The target was a phage head-tail adaptor from Liquorilactobacillus.

Target sequence: MKTYQPYQLTKNCELGTIKSTTNKFTGVSLPGGFVKTKTAHYVPLKRTKAQKYSLLGTTLEHTIEIVIQHQDLTDIDVAHINGADYDIIDNSPDDSSEYITYDILTLKKIEKVGGKSG

Starting binder: SEHQELDVMFMEIMDAAPDDMPDADREDIGEVFKELMEKNERHRLRRLRRARRLVRRLKRRFAHRSRELRRLLNRLERRVERRIAQ

Modelled complex:
């Protein structure tokens, strides 16, 4: 049973999405960049060694978890942390009962292949 | 409840903090609230006096950046001083 206090959420990230852009003259859509909707305060969750081993070979193996205060994530599917973009692949509400509740986000880094042309 | 009031106060301070506040200073804010919520009486005055020093340092570093942040840090300091007097 996980219990969180707001004062643990001392780190900042940006929540939003990645938007494509469309050239109005050609109609071609190009991938854009991260577009911020809001800032969120968070704390990373640590995984035990046993938890890490249980994830080997699954889709969750290379993911991280963060805790944010419960909030509306409509149209938000990316977290921007320390210059990197992460897909929000799962959002699990913390079931604590009181005035402030929490969401646990599972994040998978969006990899940019290094050979992207300049 | 008091726990809820502290939770709200923490979030207000974090929202008012400038975007370029270093992580160490953000962690110090968290530490002050951790001490305010601590129920263990062992070393209570030492812990609260440390929390007061952290708030005073945070005020010196950041209170001039924002009227709202200054107000919140003053309120936080008063809360810590009340606990010391108890």
């Amino acid at each position: 049973m996980k219990t969180y206090q707001p004062y643990q959420l001392t780190k900042n990230c940006e929540l939003g999405t990645i938007k494509s852009t469309t050239n109005k003259f050609t109609g071609v859509s190009l991938p854009g960049g991260f577009v911020k909707t809001k800032t969120a305060h968070y704390v990373p969750l640590k995984r035990t060694k046993a938890q890490k081993y249980s994830l080997l070979g699954t889709t969750l193996e290379h993911t991280i978890e963060i805790v944010i205060q419960h909030q509306d994530l409509t149209d938000i599917d990316v977290a921007h942390i320390n210059g990197a973009d992460y897909d929000i692949i799962d959002n699990s509400p913390d079931d604590s009962s009181e005035y402030i509740t929490y969401d646990i986000l599972t994040l998978k880094k969006i990899e940019k292949v290094g050979g992207k042309s300049g | 409840s008091e726990h809820q009031e502290l939770d709200v106060m923490f979030m207000e301070i974090m929202d008012a903090a400038p975007d370029d506040m270093p992580d160490a200073d953000r962690e110090d804010i968290g530490e002050v609230f951790k001490e305010l919520m601590e129920k263990n009486e062992r070393h209570r005055l030492r812990r609260l006096r440390r929390a007061r020093r952290l708030v005073r340092r945070l005020k010196r570093r950041f209170a001039h950046r924002s009227r709202e942040l200054r107000r919140l840090l003053n309120r936080l300091e008063r809360r810590v001083e009340r606990r010391i007097a108890q």

All structures and binding changes described here were predicted by computer, not measured in the lab.

## Variant 1

The swap evaluated was Met11Phe, and the result was predicted to be a far tighter binder than the starting design. On the binder's first helix, methionine had rested against target Pro6 and His41. Phenylalanine kept Pro6 and reached target Leu9, Gln69 and Tyr102, suggesting that a flat, rigid ring filled this patch better than a flexible chain. This became the working design.

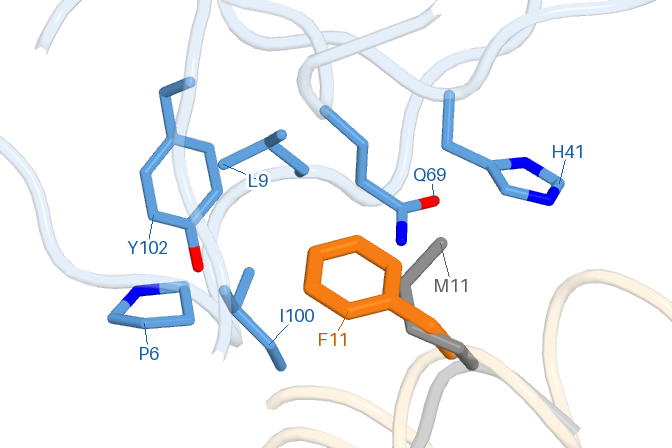
Met11Phe, with the old side chain gray, the new one orange, and target residues including Pro6, Leu9, Gln69 and Tyr102 blue. Only one of the repeated predictions is pictured each time, with dashes for its possible hydrogen bonds; a bond that most other predictions lack is treated as absent in the text.

## Variant 2

With Asp7Glu/Phe10Ser, the modelled complex seemed far more loosely bound than the working design, and the binder could not be reliably placed. Its Phe10 had covered target Pro6, Tyr7, Leu9 and Thr10, while Asp7 lay against target Pro6 and Ile100. Small, polar serine probably left that first patch uncovered, although the swaps were not separated.

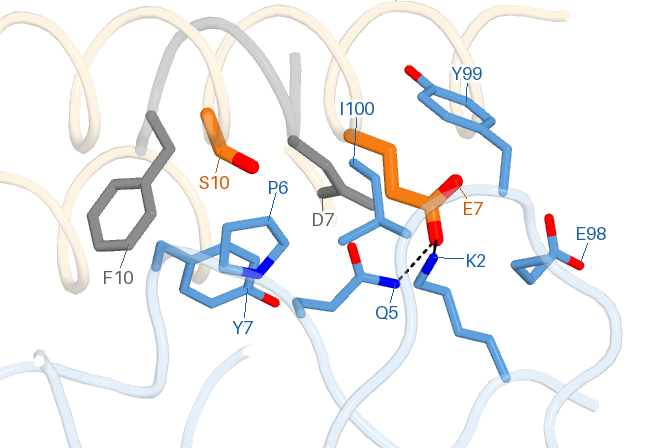
Asp7Glu/Phe10Ser near target Pro6, Tyr7 and Ile100.

## Variant 3

The model suggested that Gln4Glu/Arg26Gly/Glu68Lys greatly hindered recognition of the target, and it found no convincing arrangement. Binder Gln4 had touched target Tyr99, and Arg26, on the second helix, had hydrogen-bonded to the backbone of target Thr10. Binder Glu68 had no lasting contact. Glycine would forfeit that bond and might also weaken the helix.

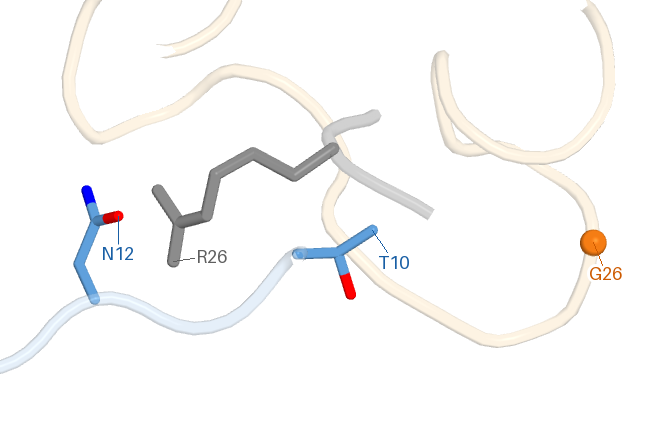
Arg26Gly, overlaid on the earlier pose, near target Thr10 and Asn12.

## Variant 4

Arg26Gln was evaluated alone and gave a far looser predicted binder, whose position was uncertain. Arginine had lain along target Thr10 and Asn12 while making its backbone hydrogen bond. Glutamine can also donate such bonds, so arginine's length or positive charge presumably mattered.

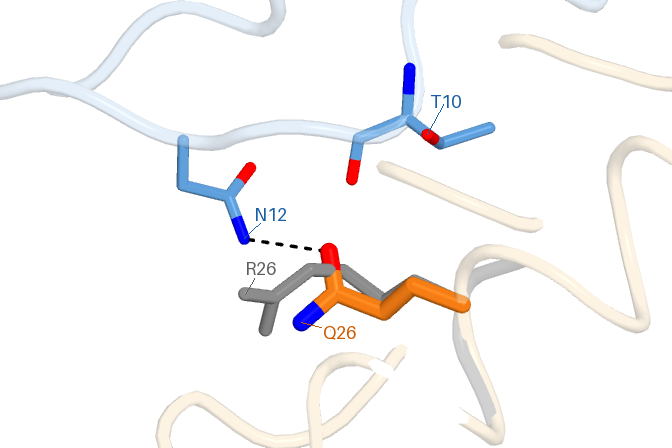
Arg26Gln beside target Thr10 and Asn12.

## Variant 5

With Asp7Glu/Lys34Phe, the computed complex seemed more tightly bound, and both swaps entered the working design. Binder Glu7 still touched target Pro6 and Ile100 but, being one carbon longer, also hydrogen-bonded to target Tyr102. Binder Phe34 lay against target Tyr7, as lysine had. The new bond was a plausible source of the gain, though either swap could have contributed.

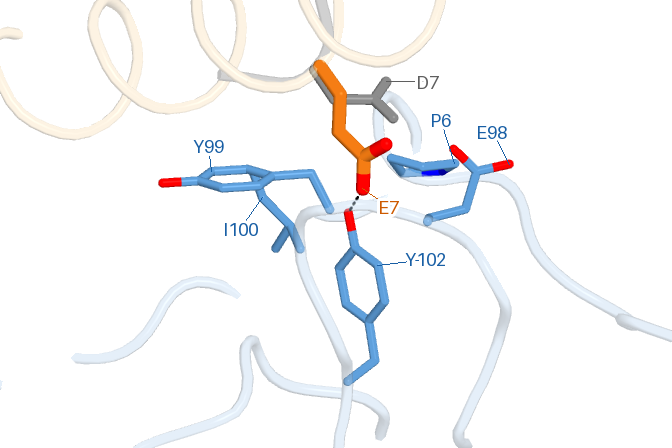
Asp7Glu among target Pro6, Ile100 and Tyr102.

## Variant 6

The model suggested that Met14Phe severely hindered recognition, leaving no dependable binding mode. On the first helix, methionine had fitted against target Thr10 and His41. The same exchange had helped one turn away at position 11, but this site may have lacked room for a rigid ring.

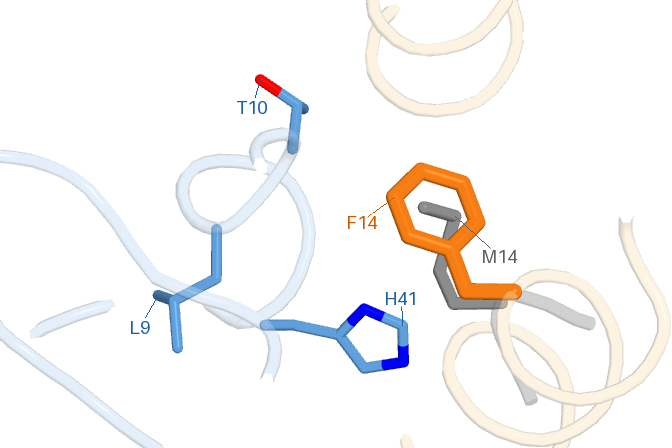
Met14Phe near target Leu9, Thr10 and His41.

## Variant 7

Next came Met37Glu, predicted to bind about as tightly as the working design. This second-helix residue stayed against target Tyr7 and added a hydrogen bond to it, and binder Asp23 gained a salt bridge to target Lys11. However, binder Phe10 lost target Pro6 and Leu9, and Phe11 also lost Pro6. Gains and losses may have cancelled, and the swap was not kept.

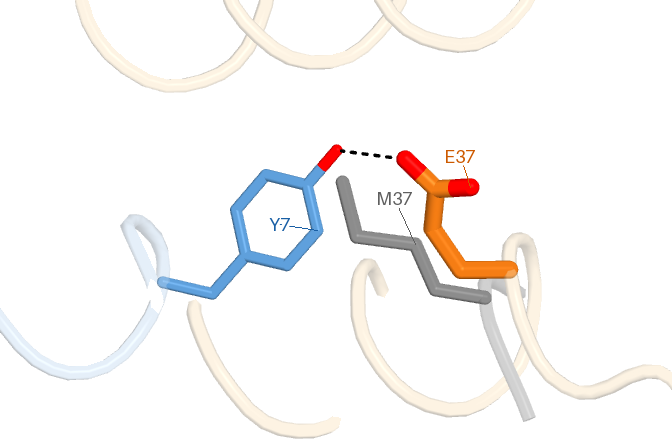
Met37Glu beside target Tyr7.

## Variant 8

With Phe11Trp, the modelled complex seemed much more loosely bound. Tryptophan kept most of phenylalanine's partners and hydrogen-bonded to target Tyr102, but it lost target Pro6, while binder Phe10 lost target Leu9. The larger ring may have disturbed neighboring packing by more than a hydrogen bond could repay.

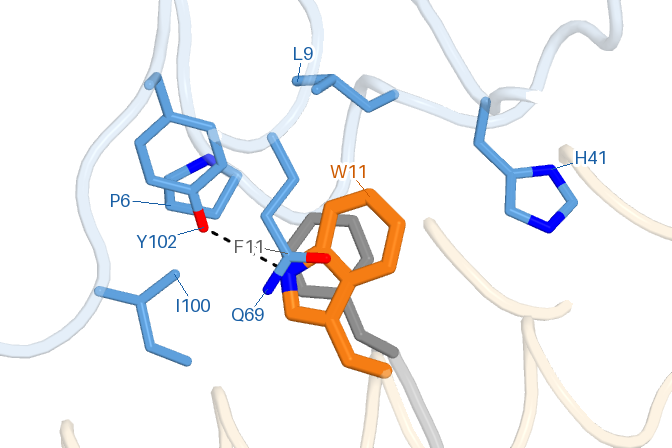
Phe11Trp among target Pro6, Leu9, His41 and Tyr102.

## Variant 9

The model suggested that Glu7Leu/Phe11Leu/Arg26Met strongly hindered recognition, and it could not settle on a placement. These nonpolar side chains could not reproduce the hydrogen bonds to target Tyr102 and Thr10, and the ring at binder position 11 was gone too. Any of these losses could have mattered.

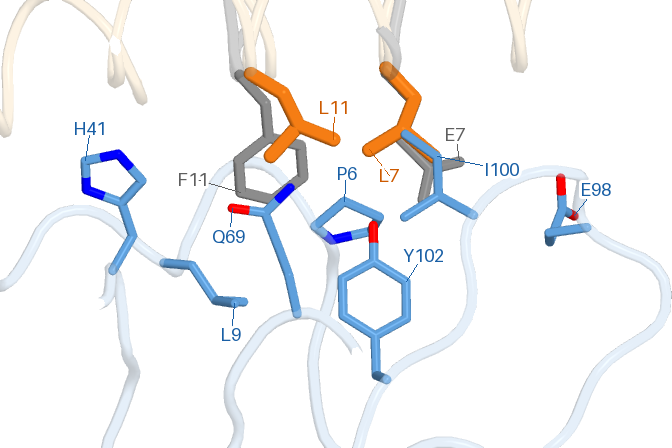
Glu7Leu/Phe11Leu, overlaid on the earlier pose, near target Pro6, Ile100 and Tyr102.

## Variant 10

The second-helix swaps Asp23Glu/Asp28Ala/Phe34Lys produced a tighter predicted binder, which became the working design. Binder Glu23 formed a salt bridge with target Lys11, where the shorter aspartate had made no stable contact. Position 28 stayed out of the interface, and the restored Lys34 lay against target Tyr7.

Elsewhere, binder Glu38 gained packing and a hydrogen bond with Tyr7, while Phe11 lost target Pro6. The new polar contacts could explain the gain, but no single swap could be credited.

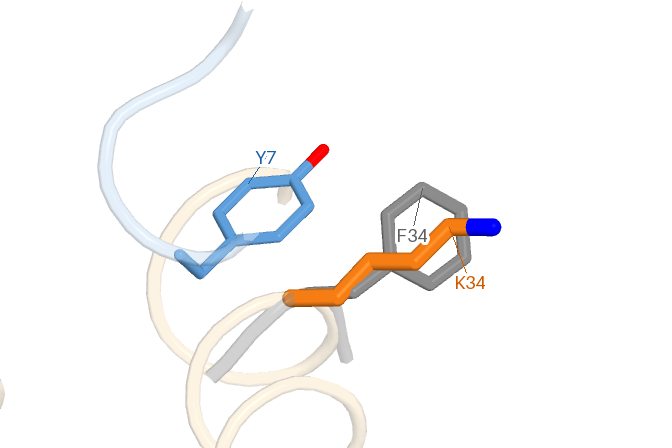
Phe34Lys beside target Tyr7.

## Variant 11

With Gln4Ala/Phe10Met/Met14Ser, the predicted complex seemed far looser, and its geometry was unreliable. The original residues had together covered target Tyr99, His41 and much of the stretch from Pro6 to Thr10. Shrinking all three probably stripped too much packing surface from the first helix.

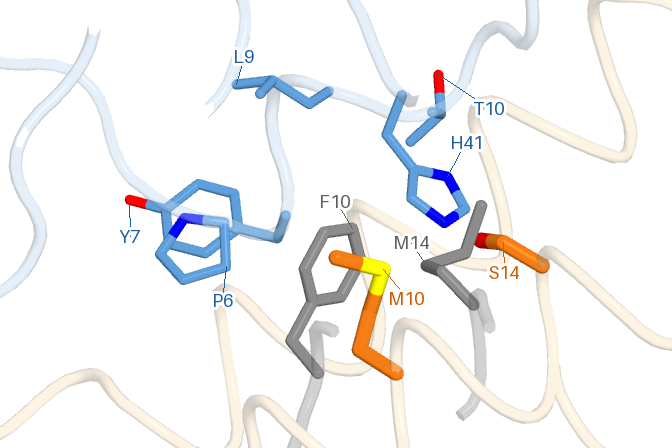
Phe10Met/Met14Ser near target Pro6, Tyr7, Thr10 and His41.

## Variant 12

The model suggested that Met14Tyr greatly hindered recognition, with no trustworthy docking. Tyrosine thus echoed phenylalanine, strengthening the inference that the space by target Thr10 and His41 suited a slim, flexible chain.

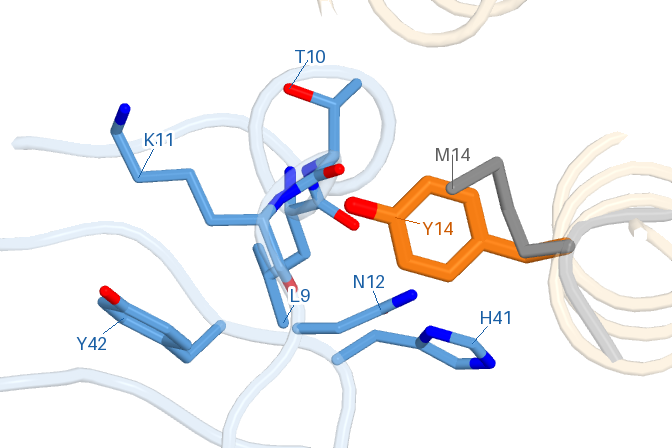
Met14Tyr, overlaid on the earlier pose, near target Thr10 and His41.

## Variant 13

Phe11Leu, evaluated alone, gave a looser predicted binder, though the drop was less drastic than with tryptophan. Leucine touched target Gln69 and Ile100 but missed Leu9 and Tyr102. Target His41 also traded its hydrogen bond with binder Asp15 for one involving the backbone at the Met14 contact. Being hydrophobic was apparently not enough without the ring's reach.

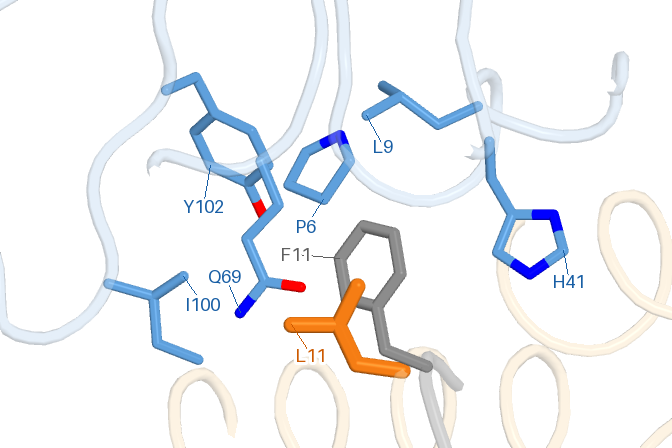
Phe11Leu among target Leu9, Gln69, Ile100 and Tyr102.

## Variant 14

With Glu27His, the modelled complex seemed about as tightly bound, and the working design was retained. Both side chains only grazed target Thr10, consistent with a peripheral position on the second helix. Binder Glu7 and Val8 lost touch with target Ile100 and Tyr99, respectively, at no evident cost.

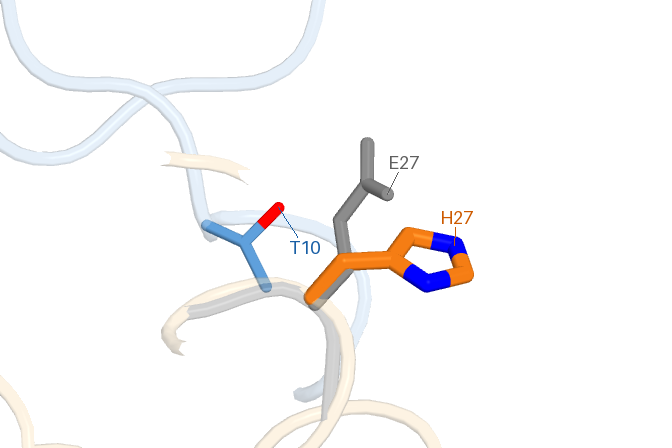
Glu27His beside target Thr10.

## Variant 15

The model suggested that Gly30Val/Phe33Gln severely hindered recognition, leaving the binder's position unresolved. Both original residues had merely brushed target Tyr7, and glycine also Thr10, so the contacts did not explain the drop. Valine may have crowded the interface, or losing phenylalanine may have unsettled the binder's own fold.

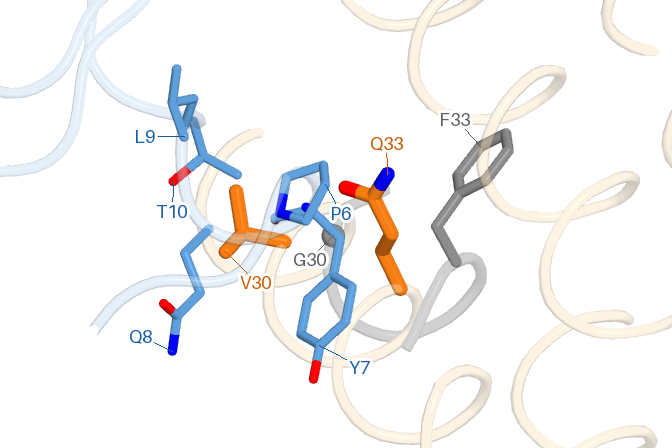
Gly30Val/Phe33Gln, overlaid on the earlier pose, near target Tyr7 and Thr10.

## Variant 16

Arg26Ile/Glu27Phe yielded a binder predicted to be far looser, with no clear placement. Isoleucine's side chain could not replace arginine's hydrogen bond to the backbone of target Thr10. That fitted the other losses at binder position 26, although a bulky ring at 27 may have added to the harm.

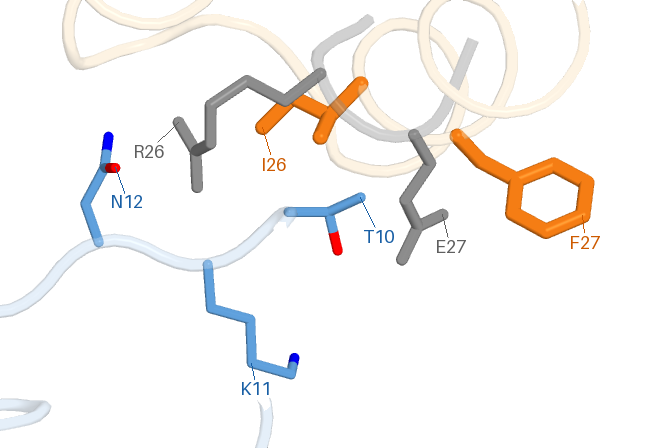
Arg26Ile/Glu27Phe near target Thr10, Lys11 and Asn12.

## Variant 17

With Phe10Gln/Asp15Phe, the computed complex seemed much more loosely bound and was poorly defined. Glutamine put a polar group where a ring had covered target Pro6, Tyr7, Leu9 and Thr10, while phenylalanine removed the hydrogen bond to target His41. Each probably brought unsuitable chemistry to its site.

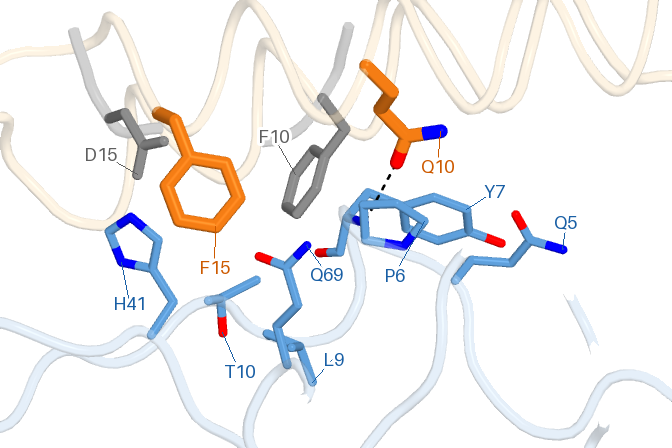
Phe10Gln/Asp15Phe near target Pro6, Tyr7, Leu9 and His41.

## Variant 18

The model suggested that Gln4Arg/Glu7Phe/Asp15Leu strongly hindered recognition, and no credible complex emerged. The swaps removed the carboxylates that had bonded to target Tyr102 and His41, and added a charge at the position facing target Tyr99. The lost bonds were a likely cause, though not an isolated one.

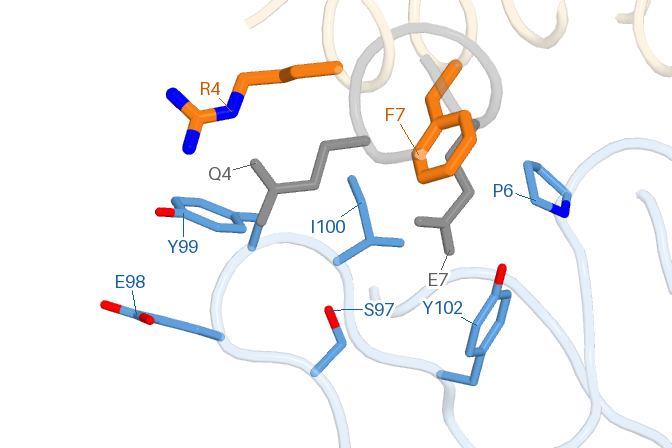
Gln4Arg/Glu7Phe near target Tyr99, Ile100 and Tyr102.

## What the predictions favored

The best design was variant 10, predicted to bind far more tightly than the start, with a confidently modelled interface. Its net changes were Asp7Glu/Met11Phe/Asp23Glu/Asp28Ala.

Final binder: SEHQELEVMFFEIMDAAPDDMPEADREAIGEVFKELMEKNERHRLRRLRRARRLVRRLKRRFAHRSRELRRLLNRLERRVERRIAQ

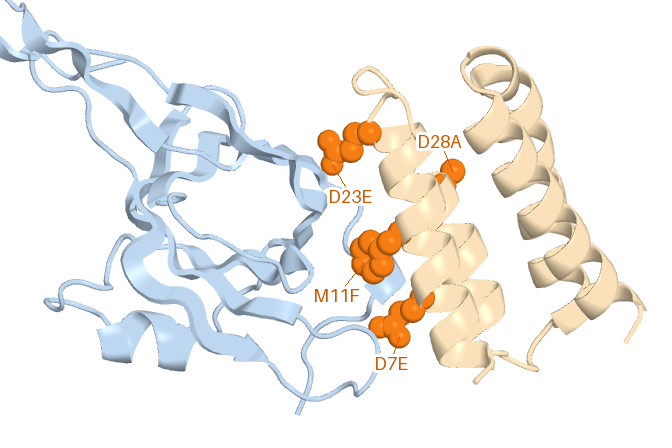
The final complex, with the target pale blue, the binder pale orange and side chains changed from the start as orange spheres.

The predictions favored a closely fitted hydrophobic center on the binder's first helix: Phe10 over the target's Pro6 to Thr10 stretch, Phe11 against target Leu9, Gln69 and Tyr102, and flexible Met14 beside target Thr10 and His41. Binder Gln4 and Val8 extended the packing to target Tyr99.

Around this center, they favored polar side chains long enough to reach their partners. Binder Arg26 bonded to the backbone of target Thr10, and acidic Glu7, Asp15 and Glu23 met target Tyr102, His41 and Lys11, respectively. Binder Lys34, Met37 and Glu38 gathered around target Tyr7. Single swaps supported the preferences at 11, 14 and 26, whereas the others rested on combined swaps or contacts alone.

Binder positions 27, 34 and 37 tolerated some change. The predictions argued against a larger or smaller side chain at 11, an aromatic ring at 14 and replacing Arg26. Less directly, they also disfavored losing the ring at 10, making 7 or 15 nonpolar, and changing Gly30 and Phe33 together.